What does this target offer a binder? Its most distinctive feature is a lysine leading straight into three leucines: a positive charge at the head of a greasy strand. The target is a DUF3768 domain-containing protein from Rhodobacterales, possibly one domain of it. The binder is an antibody Fv, with chains VH and VL, each numbered sequentially from its first residue. The binding effects below were predicted by scoring interfaces that a model generated; nothing was measured.

Target sequence: MSGTQWRTAAETTAMIRDLNDAFRKDLRGGKLLLSSGIIAKLGNETAALLRAISDFDHFSADDDPYGEHDFGCTSWQGDPIFWKIDYLDADTVLGYPDPADPDQTVRVLTVMMAWEY

Starting design: VH: QVQLVQSGAEVKKPGASVKVSCRASGYYFELYLYSWVRQAPGQGLEWMGWITPLLDRTDYSQKLQGRVTMTTDTSTNTVYMELRTLQSDDTAVYYCARTLGWFLIFEGDEDTDVWGQGTTVTVSS VL: DVVMTQSPLSLPVTLGQPASISCRSSQSLVFVKGENELNWFQQGPGQSPRRLIYKASNRDSGVPDRFSGSGSGTDFTLKISRVEAEDVGVYYCMQDKYERYTFGGGTKVEIK

Computed backbone of the complex, before any changes:
Amino acid sequence: MSGTQWRTAAETTAMIRDLNDAFRKDLRGGKLLLSSGIIAKLGNETAALLRAISDFDHFSADDDPYGEHDFGCTSWQGDPIFWKIDYLDADTVLGYPDPADPDQTVRVLTVMMAWEY
Amino acid sequence: QVQLVQSGAEVKKPGASVKVSCRASGYYFELYLYSWVRQAPGQGLEWMGWITPLLDRTDYSQKLQGRVTMTTDTSTNTVYMELRTLQSDDTAVYYCARTLGWFLIFEGDEDTDVWGQGTTVTVSS
Amino acid sequence: DVVMTQSPLSLPVTLGQPASISCRSSQSLVFVKGENELNWFQQGPGQSPRRLIYKASNRDSGVPDRFSGSGSGTDFTLKISRVEAEDVGVYYCMQDKYERYTFGGGTKVEIK
């Protein structure tokens, strides 16, 4: 059985946020999806952008209303860039994963130009 | 037109080190994962490790941990593999291979793997 | 590390006949969406390896349709429906679910 115990909603949000922050920094256990716009615009600069996203810490209420750190907006040489974390579920009965349970959830960090969203 | 071109054959004595280079052509060098795989004469393929320039990360096979170092030079699109304290059973053909990596998805079609031509390293006294 | 066991080690076949190669992993290779992180490689004499199959059953671009992969979990099979002379070589399974990739020991396909 999972080591997950009964939790408050605030505790669940904090667990999700911590998992999202950890994943954004090292991509362990998940995937990185790069849009065609990012590839075309940044080319060899893509690694620098991803390092800036790894260090991102300026979450706003507009961009992060639930405090889960699953979305952000930044600028790269004047161009607006979005990044987001989505949760994929391999095979749960519910059809959607529990983001607080890394055994159910494969995280995908998507990086895209704002106009690709 | 994507190629991996490896450095030439080397002959080494036991105890020495070897550093094999693998130069990638094309764009987006940092976005791929690069593996090194070796094959001793008459033997199967042995994965040695991978390096991801994007994440500045490596992972090495347990057998070779401590003796192998993989590095990159992004200015020349080159991956290096250095194997230290060579023994006669390190005699092998050393291949580099490029993939998108376990973590990376490009929007659009997936690429096939790309392999270098191999570098023969002979360790003899 | 995940142990990959292939059988047979040597597979002599008559041209035009089918061939079947087994691969077993010590741990389940099932991952996201029930996909299996199992690859098949072919290495002709004197050549670099090339991937034939990824995610257990998907042929790479340019791979003839006489090659097919199947299986799930820990047991996998590569089939060649009609062996041709160019299919001679060694076939390897490889898992990339875990960070330390591992190959099977190889199966040498030869023409009788």
């Amino acid at each position: 059985m999972s080591g997950t115990q009964w939790r408050t909603a605030a505790e669940t949000t904090a667990m999700i946020r911590d998992l999202n922050d950890a994943f954004r920094k090292d991509l362990r256990g998940g995937k990185l999806l790069l849009s065609s716009g990012i590839i075309a615009k940044l080319g060899n600069e893509t690694a620098a952008l991803l390092r800036a996203i790894s260090d991102f810490d300026h979450f706003s209420a507009d961009d992060d209303p639930y405090g889960e750190h699953d979305f952000g907006c930044t600028s790269w040489q004047g161009d607006p860039i979005f990044w987001k974390i989505d949760y994929l579920d391999a095979d749960t009965v519910l059809g959607y994963p529990d983001p607080a349970d890394p055994d159910q959830t494969v995280r995908v960090l998507t990086v895209m130009m704002a106009w690709e969203y | 037109q994507v190629q991996l071109v490896q450095s030439g054959a080397e002959v080494k004595k036991p105890g020495a080190s070897v550093k094999v280079s693998c130069r990638a052509s094309g764009y987006y060098f940092e976005l791929y994962l690069y593996s090194w795989v070796r094959q001793a004469p008459g033997q199967g393929l042995e994965w040695m490790g991978w390096i991801t320039p994007l994440l500045d990360r490596t992972d090495y096979s347990q057998k070779l941990q401590g003796r192998v170092t993989m590095t990159t030079d992004t200015s020349t699109n080159t991956v290096y593999m250095e194997l230290r304290t060579l023994q006669s059973d390190d005699t092998a053909v050393y291949y580099c291979a490029r993939t998108l990596g376990w973590f990376l998805i490009f929007e659009g079609d997936e690429d096939t793997d790309v392999w270098g031509q191999g570098t023969t390293v002979t360790v003899s006294s | 590390d995940v142990v990959m066991t292939q059988s047979p080690l040597s597979l002599p076949v008559t041209l035009g006949q089918p061939a079947s190669i087994s691969c077993r992993s010590s741990q389940s290779l099932v991952f996201v969406k029930g996909e299996n992180e199992l690859n098949w490689f072919q290495q002709g004499p004197g050549q670099s390896p090339r991937r034939l199959i990824y995610k257990a059953s998907n042929r790479d671009s340019g791979v003839p349709d006489r090659f097919s992969g199947s299986g799930s979990g820990t047991d996998f099979t590569l089939k060649i429906s009609r062996v041709e002379a160019e299919d001679v070589g060694v076939y390897y399974c490889m898992q990339d679910k875990y960070e330390r990739y591992t190959f099977g020991g190889g199966t040498k396909v030869e023409i009788k």

How does the starting design meet that strand? In the model, CDR-H3 of VH runs along target K31, L32, L33 and L34, pairing backbone to backbone. CDR-H1 and CDR-H2 reach the neighboring helices and loops, while CDR-L1 of VL touches L88 and V106. Each step below makes several changes at once to the current lead, which is at first this design.

What happens with VH F106I + VH E107P in CDR-H3 and VL K33D in CDR-L1?

Prediction: no real change in binding, so the current lead stays. F106 touches target L34 and I39; I106 keeps only I39. E107 pairs with the L34 backbone and its side chain hydrogen-bonds to the S36 backbone, but it also sits near E116, a like charge. P107 gives all that up and rests on L33. Relief from E116 may offset the lost bonds. VL position 33 makes only slight contact either way.

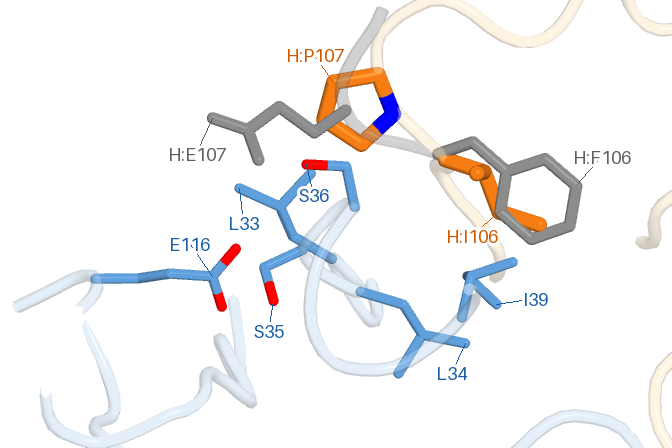
VH F106I and E107P near target L33, L34, S36, I39 and E116, with old side chains gray, new ones orange and target residues blue. Each close-up shows one of several predicted models, with close polar atoms joined by dashes; the text follows the consensus of the predictions, so the two can differ.

What if VH takes Y28P in CDR-H1, L54E in CDR-H2 and E107Q in CDR-H3?

Prediction: the effect is strongly negative, and the lead is unchanged. Y28 had bonded to the I39 backbone through its side chain, and L54 had nestled against A47 and L50. The model finds no dependable placement for the variant, so its new contacts can't be read. A charged E54 beside nonpolar A47 and L50 is a likely burden, though the three changes can't be separated.

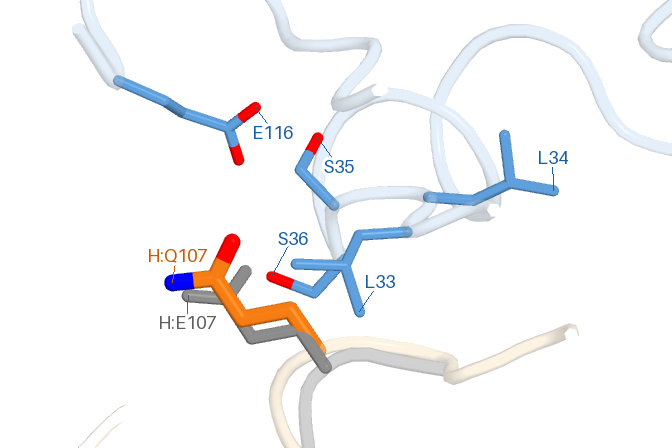
VH E107Q near target L33, L34, S35, S36 and E116.

Does CDR-H3 accept VH F103T + VH L104M, with VL F31E in CDR-L1?

Prediction: this is a far poorer predicted binder and is set aside. F103 covers target L27 and pairs with the L32 backbone, L104 lies against L32 and L34, and VL F31 meets V106. The variant's pose is too uncertain to show what replaces them. Threonine is smaller than phenylalanine and probably covers L27 less well, but that is only one of three suspects.

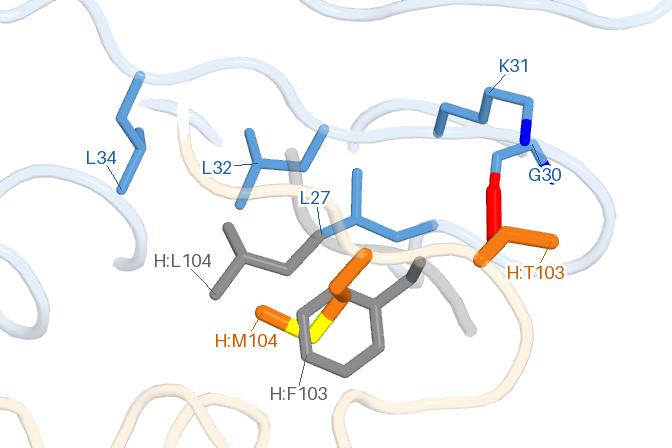
VH F103T and L104M near target L27, K31, L32 and L34.

How about VH F29Y in CDR-H1 with L104A + E107K in CDR-H3?

Prediction: the combination is expected to diminish binding greatly, so it isn't kept. F29 had no steady contact to lose, whereas L104 had filled space against L32 and L34. Alanine is probably too small to do the same. K107 would carry a charge opposite to that of nearby E116, yet the step still fails in the model, whose uncertain pose hides the details.

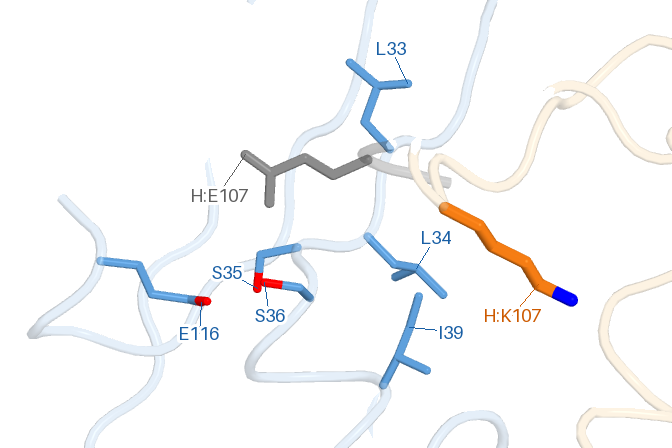
VH E107K near target L33, L34, S35, S36, I39 and E116.

What do VH P53L + VH L55V in CDR-H2 do alongside VL V30L in CDR-L1?

Prediction: the effect is positive, and all three changes carry forward as the current lead. V55 touches D26 as well as L27, where L55 met only L27. L53 shifts its slight contact from R51 to A47, and VL L30 still has no steady contact. Elsewhere, VH E30 gains N44 and L31 gains G43, while L54 loses A47. The added contacts may explain the gain, but no single change can claim it.

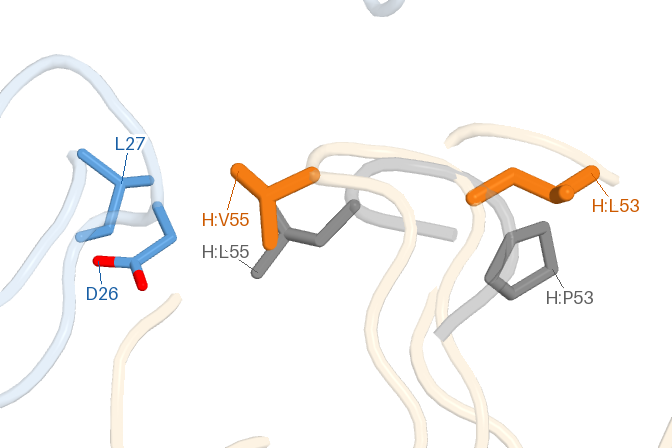
VH P53L and L55V near target D26 and L27.

Can the new lead take VH L31I in CDR-H1, VH F106I in CDR-H3 and VL K33E in CDR-L1?

Prediction: binding comes out about level, so the lead stands. L31 had touched G43 and T46; I31 turns to I39 instead. I106 keeps I39 but drops L34, and E33 still grazes L88. VH L54 regains A47 as V55 loses D26. These small trades plausibly cancel.

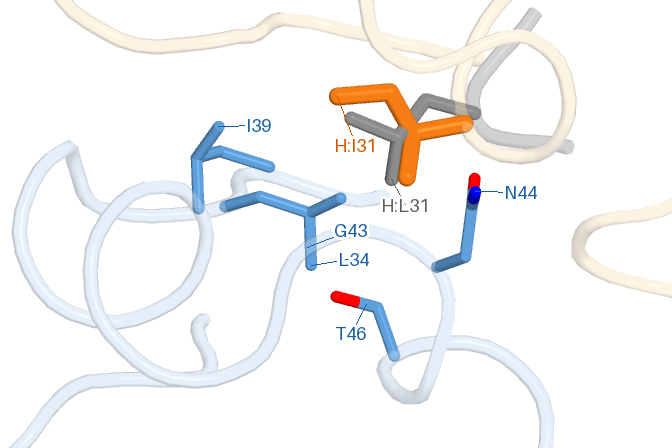
VH L31I near target L34, I39, G43, N44 and T46.

What follows from VH E30D in CDR-H1 with L54H + R57E in CDR-H2?

Prediction: a much poorer predicted binder, and none of it is retained. E30 had met N44, L54 had covered T46 and L50, and the R57 side chain had bonded to the D26 backbone despite lying near R28, a like charge. No trustworthy pose shows the replacements. Histidine is more polar than leucine and probably suits L50 less well, but the other two changes may matter as much.

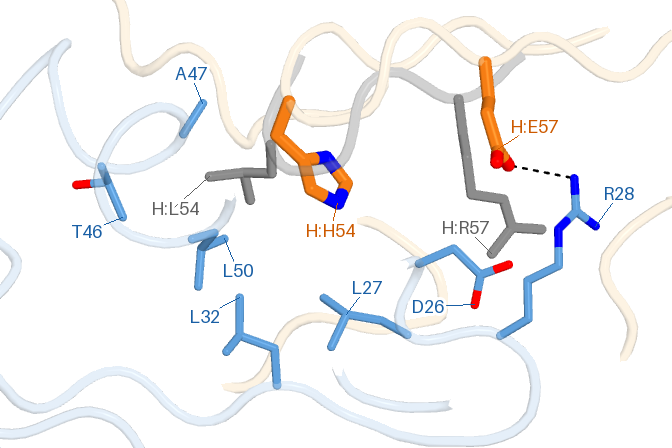
VH L54H and R57E near target D26, L27, R28, T46, A47 and L50.

Would VH L54P in CDR-H2 work with VL F31W + VL V32T in CDR-L1?

Prediction: the trio is expected to diminish binding plainly, and the lead holds. P54 keeps only a faint touch on L50, losing T46. W31 retains both K31 and V106, while T32 exchanges L88 for D89 and A90 and keeps V106. VH E30 and L31 also let go of N44 and G43. The weakened nonpolar contact at 54 is a likely contributor.

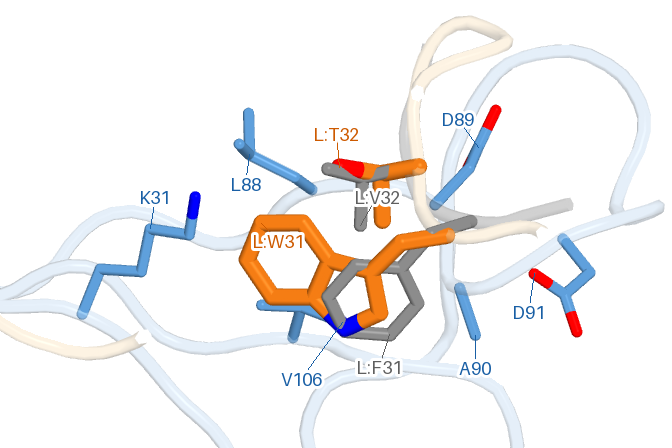
VL F31W and V32T near target K31, L88, D89, A90 and V106.

Is there room for VH F29N + VH L31F in CDR-H1, plus VL F31T in CDR-L1?

Prediction: the effect is strongly negative, so the lead remains as it was. VH F29 had only brushed N44, L31 had touched G43 and T46, and VL F31 had bridged K31 and V106. The variant has no reliable pose. Threonine lacks the aromatic ring that covered V106, a plausible loss, though the larger VH F31 could also be at fault.

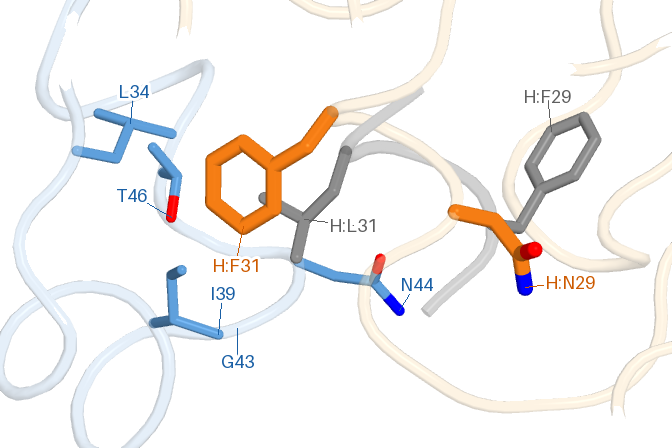
VH F29N and L31F, laid onto the earlier design's pose, near target L34, I39, G43, N44 and T46.

What if VH takes F103G in CDR-H3 while VL takes F31L in CDR-L1 and E99R in CDR-L3?

Prediction: far poorer than the lead, which is left alone. VL E99 forms a salt bridge with target R28, and R99 would bring positive charge toward positive charge, a probable penalty. G103 also has no side chain to cover L27, and VL L31 replaces an aromatic ring. With the pose unresolved, their shares of the loss are unknown.

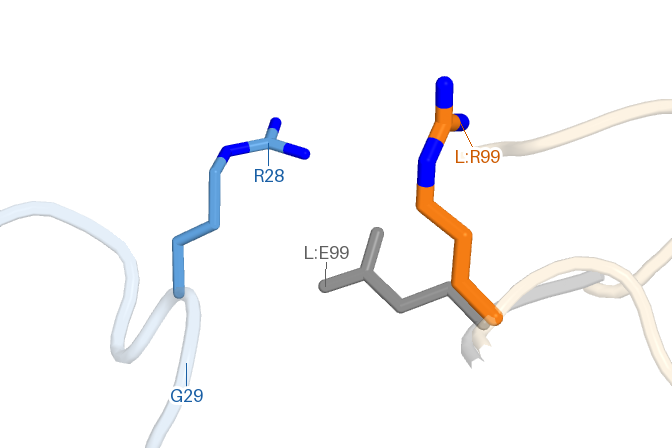
VL E99R, laid onto the earlier design's pose, near target R28 and G29.

What do three changes in CDR-H3 of VH, G101P + F106I + D109F, achieve?

Prediction: they are predicted to boost binding by a large margin, and all three join the current lead. I106 keeps both L34 and I39 here. Positions 101 and 109 have no steady target contact before or after. Nearby, Y28 gains a backbone hydrogen bond to N44 and L54 regains A47, while E30 loses N44 and L31 loses G43. These mixed contacts don't explain so large a gain. F106I gave no gain in two earlier combinations, so it is unlikely to be the whole story.

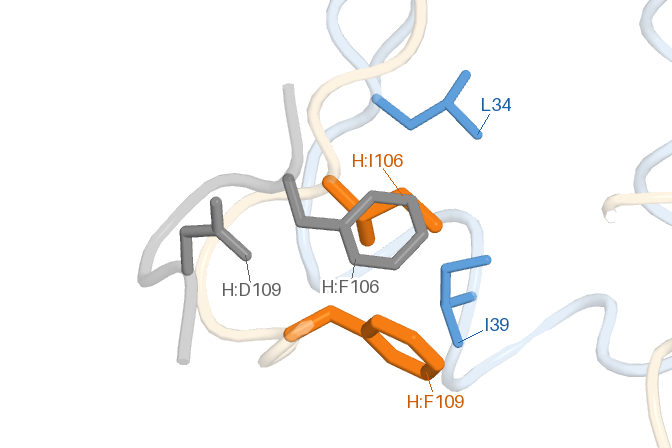
VH F106I and D109F near target L34 and I39.

Can CDR-H3 of VH take I105E + E107P, with VL K33E in CDR-L1?

Prediction: binding is essentially unmoved, so the lead stays. E105 keeps the backbone pairing with L32 and L34 and the contact with L33, and adds a salt bridge to K31. VL E37 loses its own salt bridge to K31, so one charge pairing probably stands in for another. P107 again trades its polar contacts for L33, and VL E33 still rests on L88.

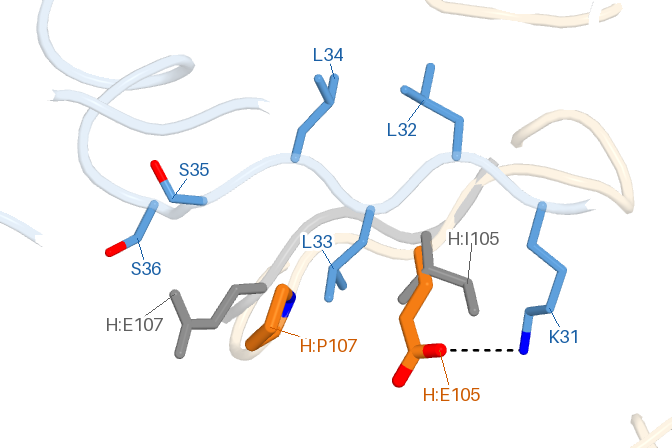
VH I105E and E107P near target K31, L32, L33, L34, S35 and S36.

How do gentler swaps fare: VH I105V in CDR-H3, VL V32A in CDR-L1 and VL K55R in CDR-L2?

Prediction: no meaningful difference, and no update to the lead. V105 preserves every contact of I105. A32 keeps V106 but loses L88. R55, like K55, sits near K31 with the same charge. Similar size and chemistry probably account for the flat result.

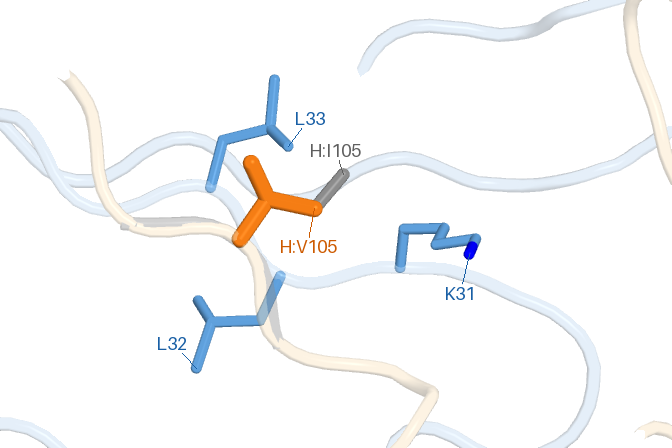
VH I105V near target K31, L32 and L33.

And three changes within CDR-L1 of VL, L30S + V32A + K33R?

Prediction: the variant ranks level with the lead, which carries on. Position 30 still has no steady contact, A32 holds L88 and V106, and R33 stays against L88 with its positive charge intact. Since the direct contacts persist, a neutral outcome is reasonable.

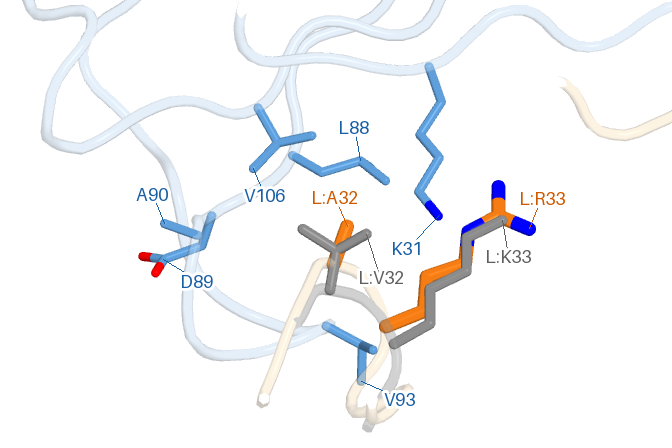
VL V32A and K33R near target K31, L88, D89, A90 and V106.

What about VH V55L in CDR-H2 with E107P + T112I in CDR-H3?

Prediction: about equal once more, so the lead is kept. L55 holds L27 but loses D26, P107 swaps its polar contacts for L33, and position 112 touches nothing steadily. E30 gains N44 while Y28 loses its backbone bond there, and I106 lets go of L34. Gains and losses appear to balance.

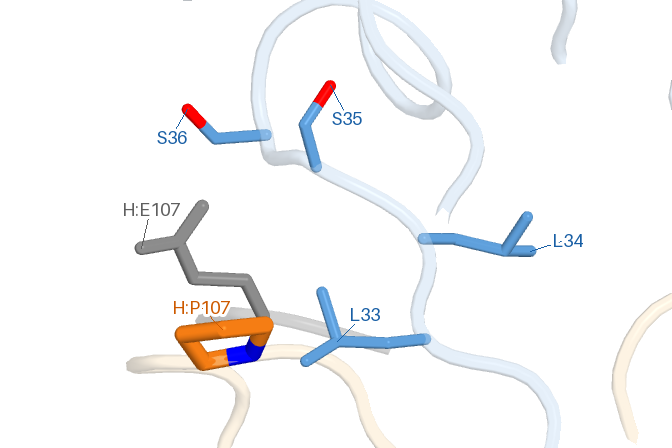
VH E107P near target L33, L34, S35 and S36.

Will VH accept Y28T in CDR-H1, V55N in CDR-H2 and L104W in CDR-H3?

Prediction: a far poorer predicted binder, leaving the lead in place. T28 keeps only N44, losing I39 and G43. N55 merely grazes D26 and L27. W104 reaches L34 and I39 but leaves L32. The R57 bond to D26, the F103 contact with L27 and the E107 backbone pairing with L34 also vanish. Tryptophan's bulk may disturb the loop, though the other changes could contribute.

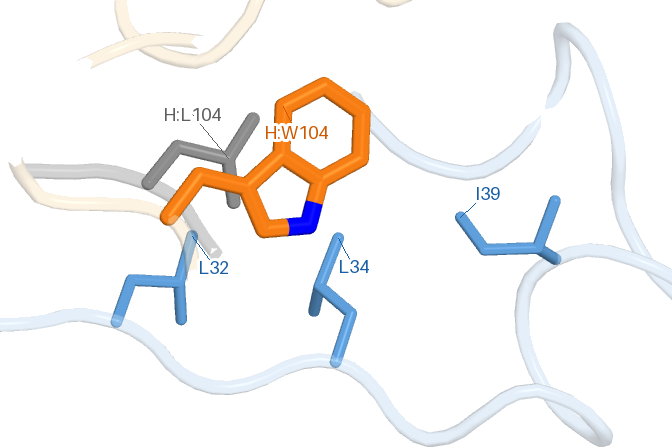
VH L104W near target L32, L34 and I39.

Finally for comparison, what of VH L54I in CDR-H2, VH E107L in CDR-H3 and VL E99W in CDR-L3?

Prediction: the effect is plainly negative, and the lead isn't replaced. I54 makes only light contact with L27, L32 and L50, losing A47. L107 keeps the L34 backbone pairing and gains L33, but loses the side-chain bond to the S36 backbone. W99 touches R28, yet being neutral it can't form E99's salt bridge, a likely part of the cost.

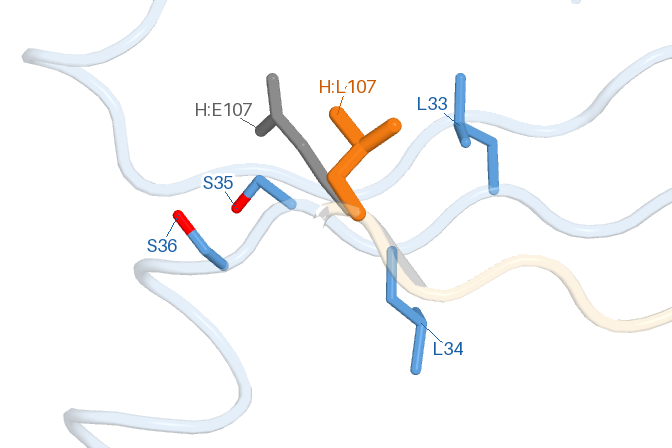
VH E107L near target L33, L34, S35 and S36.

Which design ends up best? It is the start plus VH P53L + L55V + G101P + F106I + D109F and VL V30L, with a far better predicted rank than the start and a confident modelled interface.

Final design: VH: QVQLVQSGAEVKKPGASVKVSCRASGYYFELYLYSWVRQAPGQGLEWMGWITLLVDRTDYSQKLQGRVTMTTDTSTNTVYMELRTLQSDDTAVYYCARTLPWFLIIEGFEDTDVWGQGTTVTVSS VL: DVVMTQSPLSLPVTLGQPASISCRSSQSLLFVKGENELNWFQQGPGQSPRRLIYKASNRDSGVPDRFSGSGSGTDFTLKISRVEAEDVGVYYCMQDKYERYTFGGGTKVEIK

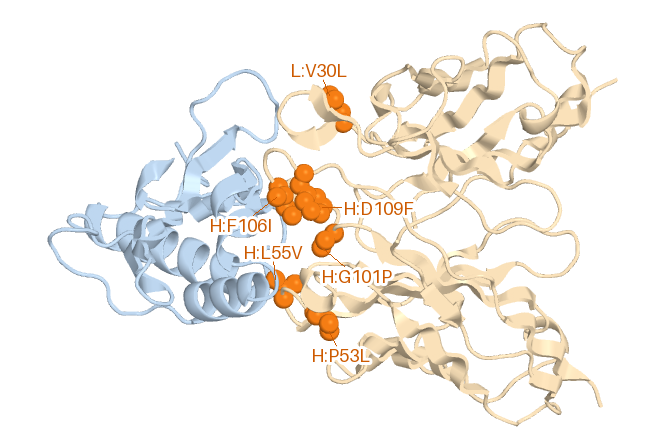
The whole final complex, target pale blue and binder pale orange, with side chains that differ from the start as orange spheres.

So what does this target want from a binder? The predictions favor a nonpolar CDR-H3 laid along K31 to L34, with F103 over L27 and L104 against L32 and L34. Every replacement tried at either position came in a much poorer combination. Leucine at VH 54, facing A47 and L50, looks similarly valuable: glutamate, histidine, proline and isoleucine all appeared in losing sets. VH Y28 and R57 seem worth keeping, on thinner evidence.

On VL, the predictions favor an aromatic F31 near V106 and an acidic E99 opposite R28, though no step isolates either. Other positions are more forgiving. VH 105 tolerates valine or glutamate, VH 55 works as valine or leucine, VL 32 accepts alanine, and VL 33 takes either charge. At VH 107, proline was neutral in three combinations, while glutamine, lysine and leucine appeared only in losing ones.

What should be avoided? Chiefly, positive charge facing R28 from VL 99, polar or charged groups at VH 54, and a side chain at VH 104 that is much smaller or bulkier than leucine. And positions without direct contact still deserve attention: the largest predicted gain came with changes at VH 101 and 109, for reasons the contacts leave open.